Engineer: The site on our target, an EthD domain-containing protein, has a helical arginine surrounded by the nanobody's phenylalanines.

The target sequence is: MIKVTVFYENEEGKSFDFDYYCNTHMPMVQERLTTFGMRYYNVEKGISDADPSAPPIYTAIGYLFFNDVDGVHEGFKTHGRELVGDVPNFTDISPKFLISELIA

The starting nanobody is: EVQLVESGGGLVKPGGSLRLSCAASGFTLSDYGNFWFRQAPGKEREFVSAIDWDGDTDYADSVKGRFTISRDNAKNSLYLQMNSLRAEDTAVYYCVTIYRRGGIYNLYWGQGTLVTVSS

Here is the predicted structure of the unmutated complex.
Amino acid sequence: MIKVTVFYENEEGKSFDFDYYCNTHMPMVQERLTTFGMRYYNVEKGISDADPSAPPIYTAIGYLFFNDVDGVHEGFKTHGRELVGDVPNFTDISPKFLISELIA
Amino acid sequence: EVQLVESGGGLVKPGGSLRLSCAASGFTLSDYGNFWFRQAPGKEREFVSAIDWDGDTDYADSVKGRFTISRDNAKNSLYLQMNSLRAEDTAVYYCVTIYRRGGIYNLYWGQGTLVTVSS
Repeated sequence: MIKVTVFYENEEGKSFDFDYYCNTHMPMVQERLTTFGMRYYNVEKGISDADPSAPPIYTAIGYLFFNDVDGVHEGFKTHGRELVGDVPNFTDISPKFLISELIA
Repeated sequence: EVQLVESGGGLVKPGGSLRLSCAASGFTLSDYGNFWFRQAPGKEREFVSAIDWDGDTDYADSVKGRFTISRDNAKNSLYLQMNSLRAEDTAVYYCVTIYRRGGIYNLYWGQGTLVTVSS
């Protein structure tokens, strides 16, 4: 299984709309990418640093789970315009992402 | 430092043409995907055009046949040739890229350049 991890770093002065992300953005991502082998997604809200009194390094993390890497590339090639264009609707954080394989 | 700098916007009459440029520094445009988006006053940002790492292009239906995206890898620059401009093309145009740095993909938006189509 292939995992796409989308990081939204915790930056002072930046915002993240969890309601839009969970209720609009990620459901749209699933709907568009299901035919490219996207199975499901998870969303995480940062709670703290490893030090529980310190703010989290990431405000949010999204996870997309695909059957294979070809589905990731073809899905973003086909729908990237809409997925990229939706980002300003929930955050002014510049996302970073990693494509990896689940091995454990 | 990573930068995307748009230029070439301005005032033009309906039926006219403009060429937008987007110069990238601190990374290479050919890494993953490059886009033009636009935002008209009071509207959401909308897709205009894309060019991927293979050079394949895509266009919004509203601009197909009038706009042409291109990339010059030697100049590390993205272009949008806009022909047969209409009043509804009035917007701020954004250069957007996904680039790889440090083994991670980064999505970055330029500051935008204003295009006004008016008599």

Analyst: That is target R81, counting sequentially along each chain, with no antibody numbering scheme. It lies in a helical stretch with K77 and V84, and the binder's CDR3 runs along a neighbouring target strand, K96 to I99. Every structure and every effect on binding here comes from computation, not from measurement.

Engineer: Does binding get worse or better with the binder substitution D56Q?

Analyst: Much worse, the prediction says. D56 in CDR2 forms a salt bridge with target K77, and with glutamine there the binder has no reliable pose. Glutamine is polar but neutral, so the lost charge is the likely cause. The starting design remains our reference, the best so far.

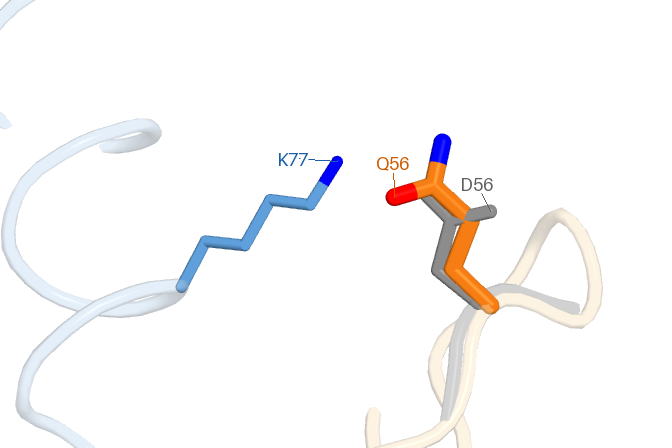
D56Q laid onto the earlier design's pose, with the old side chain gray, the new one orange and target K77 blue. In every panel, a dashed line is a polar contact in that particular model; only those that persist from model to model count as bonds in the text.

Engineer: Does I98T make this a weaker binder?

Analyst: Yes, far weaker as modelled. I98 in CDR3 only grazes target V84, yet the mutant cannot be placed with confidence. So light a contact hardly explains that; perhaps isoleucine also supports the binder's own hydrophobic packing.

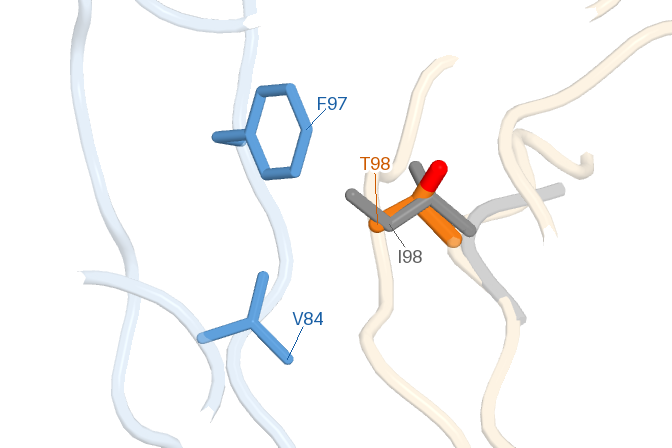
I98T on the earlier design's pose, with target V84 and F97.

Engineer: I'm deciding whether to order D54E. Does it bind better or worse than the reference?

Analyst: Better; predicted binding improves greatly. D54 in CDR2 makes no lasting contact, whereas E54 forms a salt bridge with target K77. The extra methylene presumably brings the same charge within reach of the lysine. Binder F35 also gains contact with target G80. This mutant becomes the reference.

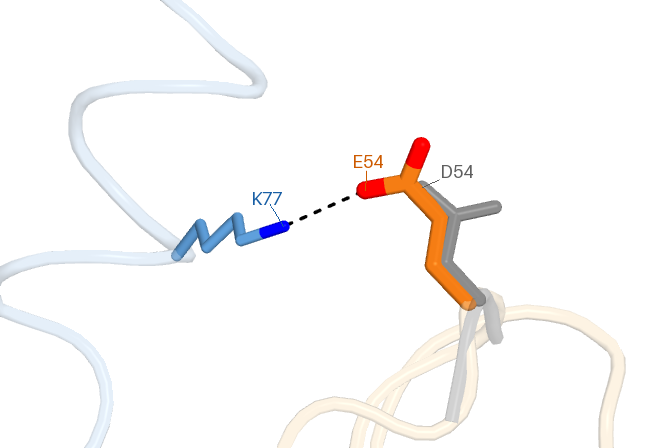
D54E beside target K77.

Engineer: How would you classify the effect of D58Y on affinity: enhancing, neutral or detrimental?

Analyst: Strongly detrimental, by the computation. D58 in CDR2 pairs with the charge of target R81, and the tyrosine mutant finds no convincing pose. That arginine already has binder F35, F37 and F47 against it, so another ring is probably a poor trade for its countercharge.

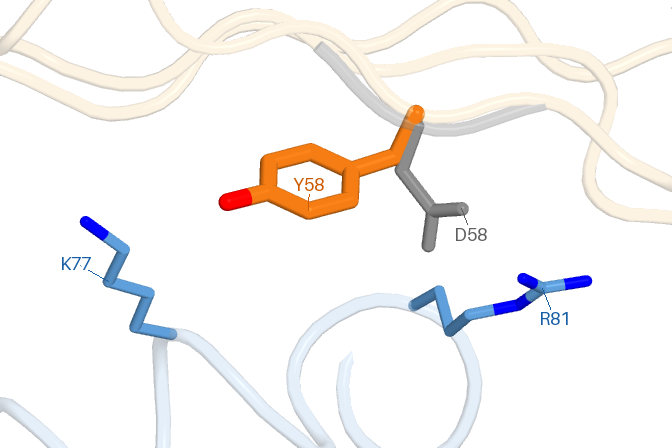
D58Y on the earlier design's pose, with target K77 and R81.

Engineer: Rate N106D: helps, hurts or neutral?

Analyst: It is predicted to hurt badly. N106 in CDR3 rests against target K96, and with aspartate no dependable complex emerges. An acid beside a lysine looks attractive, but the existing contact is packing. A charge may cost more to strip of water there than it earns back.

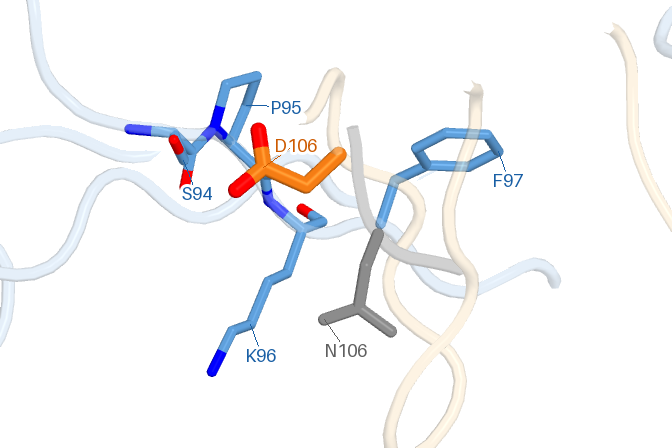
N106D on the earlier design's pose, with target S94, P95, K96 and F97.

Engineer: What is the expected binding outcome of L107Y?

Analyst: Sharply diminished binding is expected. L107 in CDR3 nestles against target V84 and P95, and its backbone hydrogen-bonds to that of P95. The mutant's placement is uncertain. I suspect the longer, rigid tyrosine crowds this hydrophobic spot and disturbs the backbone pairing.

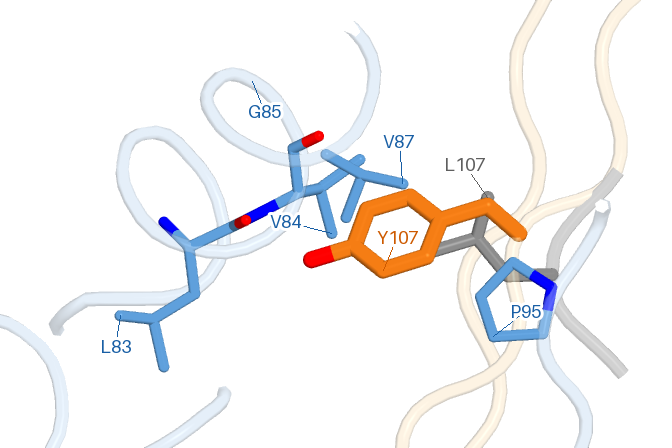
L107Y on the earlier design's pose, with target L83, V84, G85, V87 and P95.

Engineer: Is binding worse or better with E54V?

Analyst: Far worse, as computed, with no trustworthy pose. Valine is short and uncharged, so it cannot reproduce the salt bridge from E54 to target K77. That fits a position needing both negative charge and reach, and E54 stays.

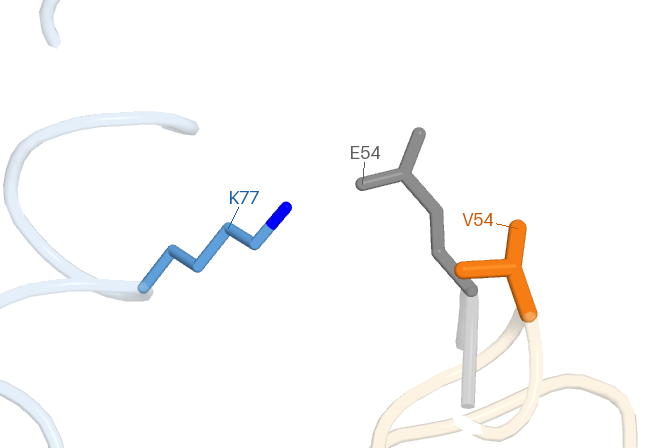
E54V beside target K77.

Engineer: Can you tell me whether F35L weakens the binder?

Analyst: Yes, predicted binding is much weaker. F35 in CDR1 lies across target G80, R81 and V84, while the leucine mutant has no well-defined binding mode. Glycine leaves the helix surface open, and a broad, flat ring plausibly covers it better than a branched chain.

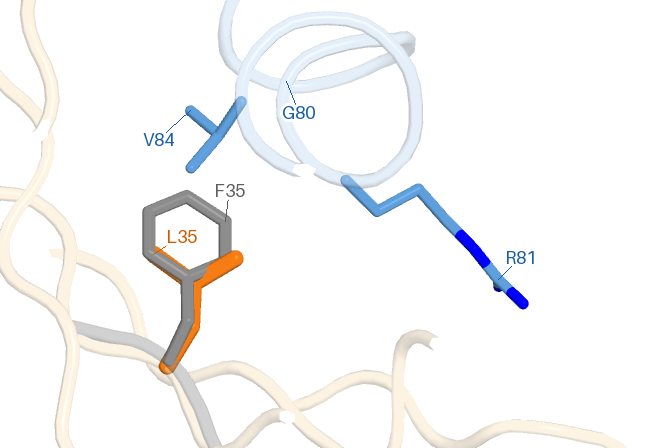
F35L on the earlier design's pose, with target G80, R81 and V84.

Engineer: Suppose I order Y32I. Does it bind better or worse than the reference?

Analyst: Worse; modelled binding drops steeply. Y32 in CDR1 both hydrogen-bonds to target H73 and leans against it. Isoleucine gives no credible pose. It removes the hydroxyl and the ring together, so I cannot say which matters more.

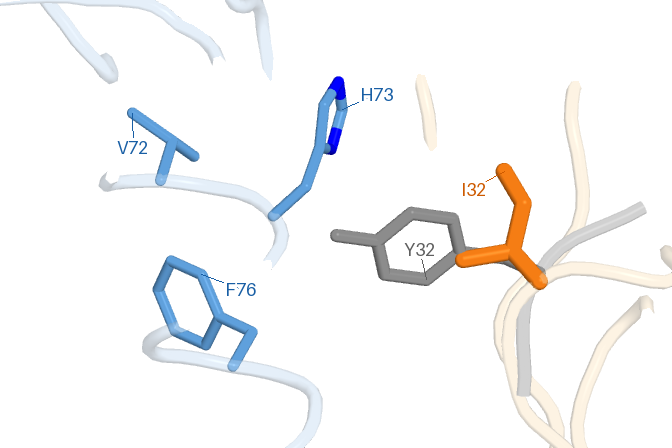
Y32I with target V72, H73 and F76.

Engineer: Is Y105M enhancing, neutral or detrimental?

Analyst: Highly detrimental to predicted affinity. Y105 in CDR3 makes a backbone-to-backbone hydrogen bond with target F97 and presses against F97 and I99. Methionine keeps the bond and the F97 contact but loses I99. Elsewhere, binder F35 loses target G80 and R81, and binder F37 also loses R81. The tyrosine may therefore help seat the whole binder.

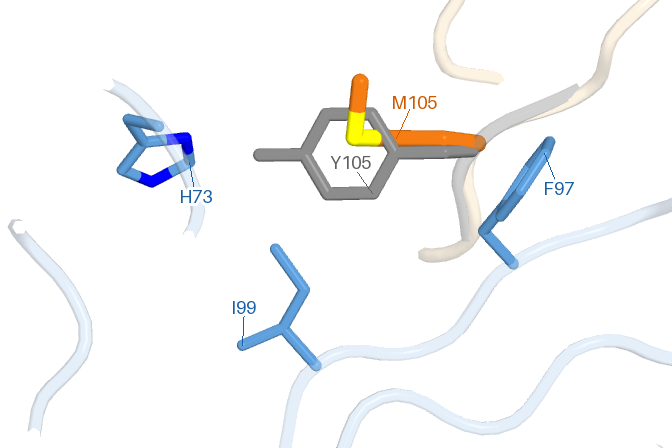
Y105M with target H73, F97 and I99.

Engineer: Does F35V help, hurt or make no difference?

Analyst: It hurts severely in the prediction, leaving the pose unresolved. Valine offers even less surface than leucine to cover target G80, R81 and V84. Together, the two mutants suggest that hydrophobicity alone cannot replace this ring.

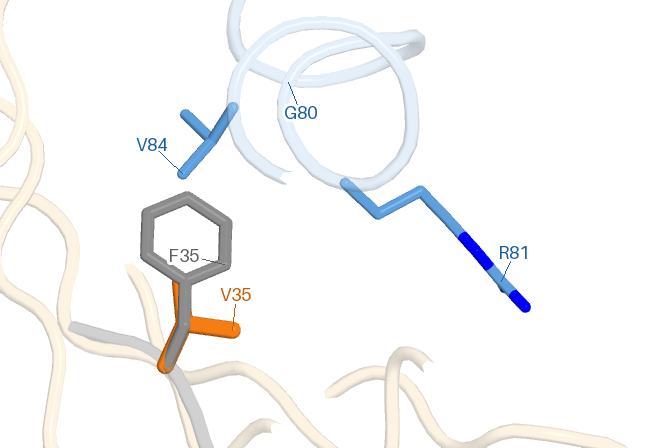
F35V on the earlier design's pose, with target G80, R81 and V84.

Engineer: What should I expect from E54R?

Analyst: Expect greatly diminished binding. The acid that pairs with target K77 becomes a positive residue, and no reliable complex is predicted. Arginine has ample length, but it probably repels the lysine. The reference still carries only D54E.

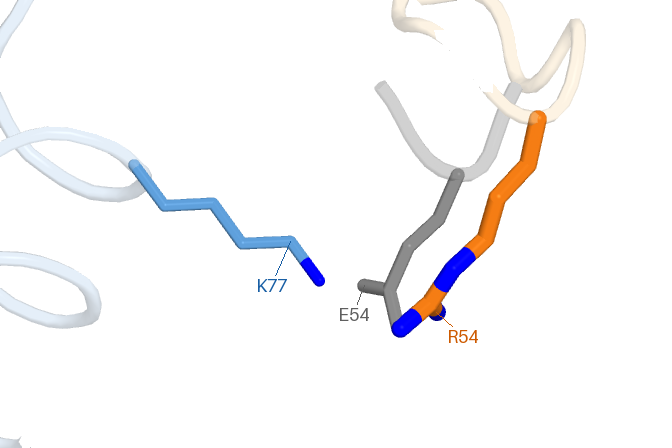
E54R beside target K77.

Engineer: Does binding get worse or better with I104G?

Analyst: Much worse, according to the model. I104 in CDR3 sits against target K96 and L98, and the glycine mutant cannot be positioned with any certainty. Removing the side chain takes away that packing surface and may also loosen the loop just where it pairs with the strand.

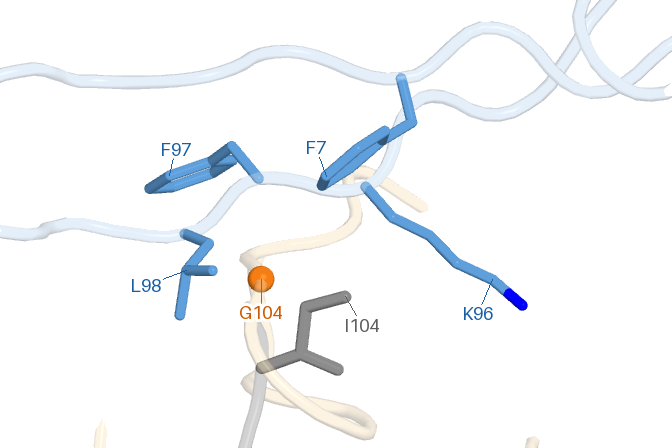
I104G on the earlier design's pose, with target F7, K96, F97 and L98.

Engineer: I wonder whether N106H makes it a weaker binder.

Analyst: Not weaker; it is predicted to be stronger, in fact. Histidine lies against target K96 just as asparagine does, so the contacts don't explain the gain. A compact ring may fit along the lysine's hydrocarbon chain without the burden of aspartate's charge. The reference is now D54E+N106H.

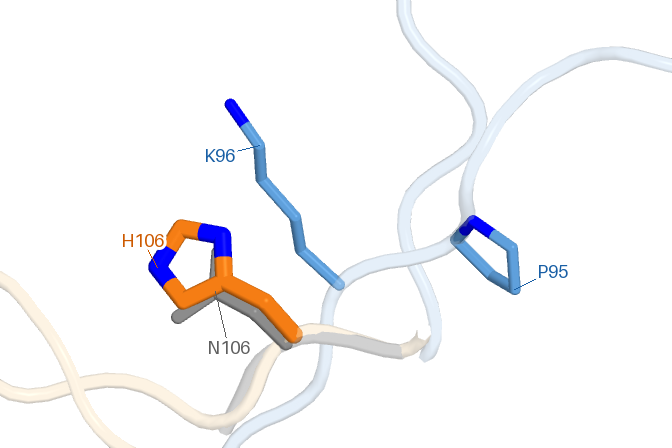
N106H with target P95 and K96.

Engineer: I'm weighing an order for I104W. Better or worse than the reference?

Analyst: Neither; computed binding is about the same. Tryptophan keeps isoleucine's contacts with target K96 and L98 and adds F7 and F97. Taken with glycine, this suggests that the position needs a hydrophobic side chain but gains little from extra bulk. I104 stays.

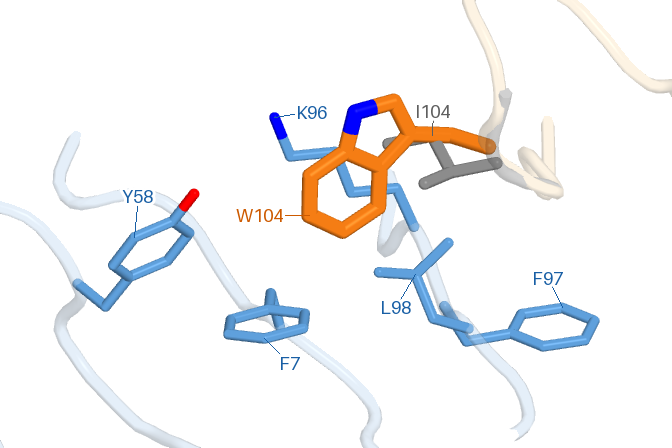
I104W with target F7, Y58, K96, F97 and L98.

Engineer: Classify H106Y: enhancing, neutral or detrimental?

Analyst: Detrimental, by a large predicted margin. Tyrosine still touches target K96, as histidine does, so again the contacts give no explanation. It may be too large for a place that accepts asparagine and prefers histidine. The reference keeps H106.

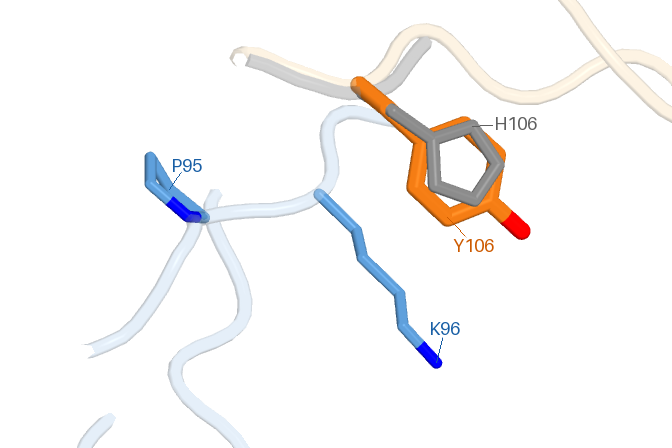
H106Y with target P95 and K96.

Engineer: How do you rate G33L: helps, hurts or neutral?

Analyst: It helps predicted binding. G33 in CDR1 has no persistent contact, while leucine reaches target F76 and K77. Binder D52 gains packing against K77 too, although binder F35 and I98 lose touch with F76. Leucine probably fills a gap beside the phenyl ring and the lysine's nonpolar stem. The substitution joins the reference.

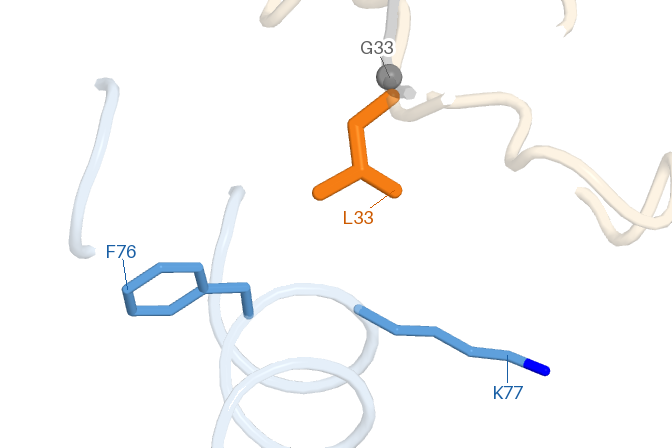
G33L with target F76 and K77.

Engineer: Which design ranks best overall?

Analyst: G33L+D54E+N106H. It is predicted to bind far better than the starting design, with a confidently modelled interface.

Its sequence is: EVQLVESGGGLVKPGGSLRLSCAASGFTLSDYLNFWFRQAPGKEREFVSAIDWEGDTDYADSVKGRFTISRDNAKNSLYLQMNSLRAEDTAVYYCVTIYRRGGIYHLYWGQGTLVTVSS

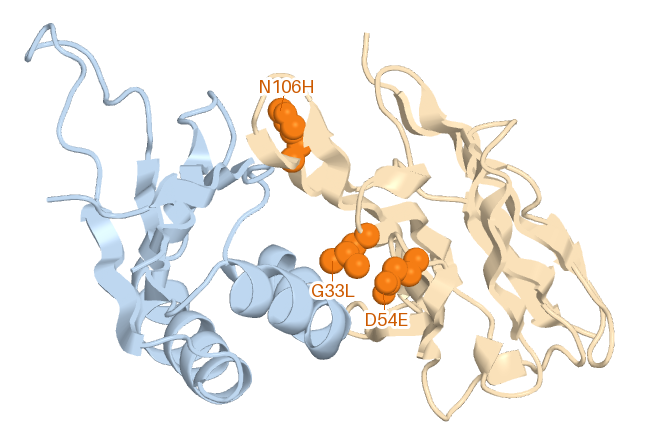
The whole final complex, with the target pale blue, the binder pale orange and the side chains changed by G33L+D54E+N106H as orange spheres.

Engineer: What does this target want from a binder?

Analyst: On the helical side, the predictions favor acids facing the positive charges: binder D52, E54 and D56 around target K77, and binder D58 at target R81. Position 54 does best with glutamate's reach. Beside them, they favor binder Y32 at target H73, leucine at 33 against target F76 and K77, and the ring of binder F35 over target G80 and V84. The binder's framework residues F37, R45, F47 and W109 add packing, though no mutant tests them.

Along the strand, they favor CDR3 pairing its backbone with target P95 and F97, with a sizeable hydrophobic residue at 104, tyrosine at 105, histidine at 106 and leucine at 107, plus isoleucine at 98 nearby.

They argue against removing the negative charge at binder 54, 56 or 58, swapping the rings at 32, 35 or 105 for aliphatic chains, and putting threonine at 98 or glycine at 104. They also disfavor aspartate at 106 and a side chain as bulky as tyrosine at 106 or 107.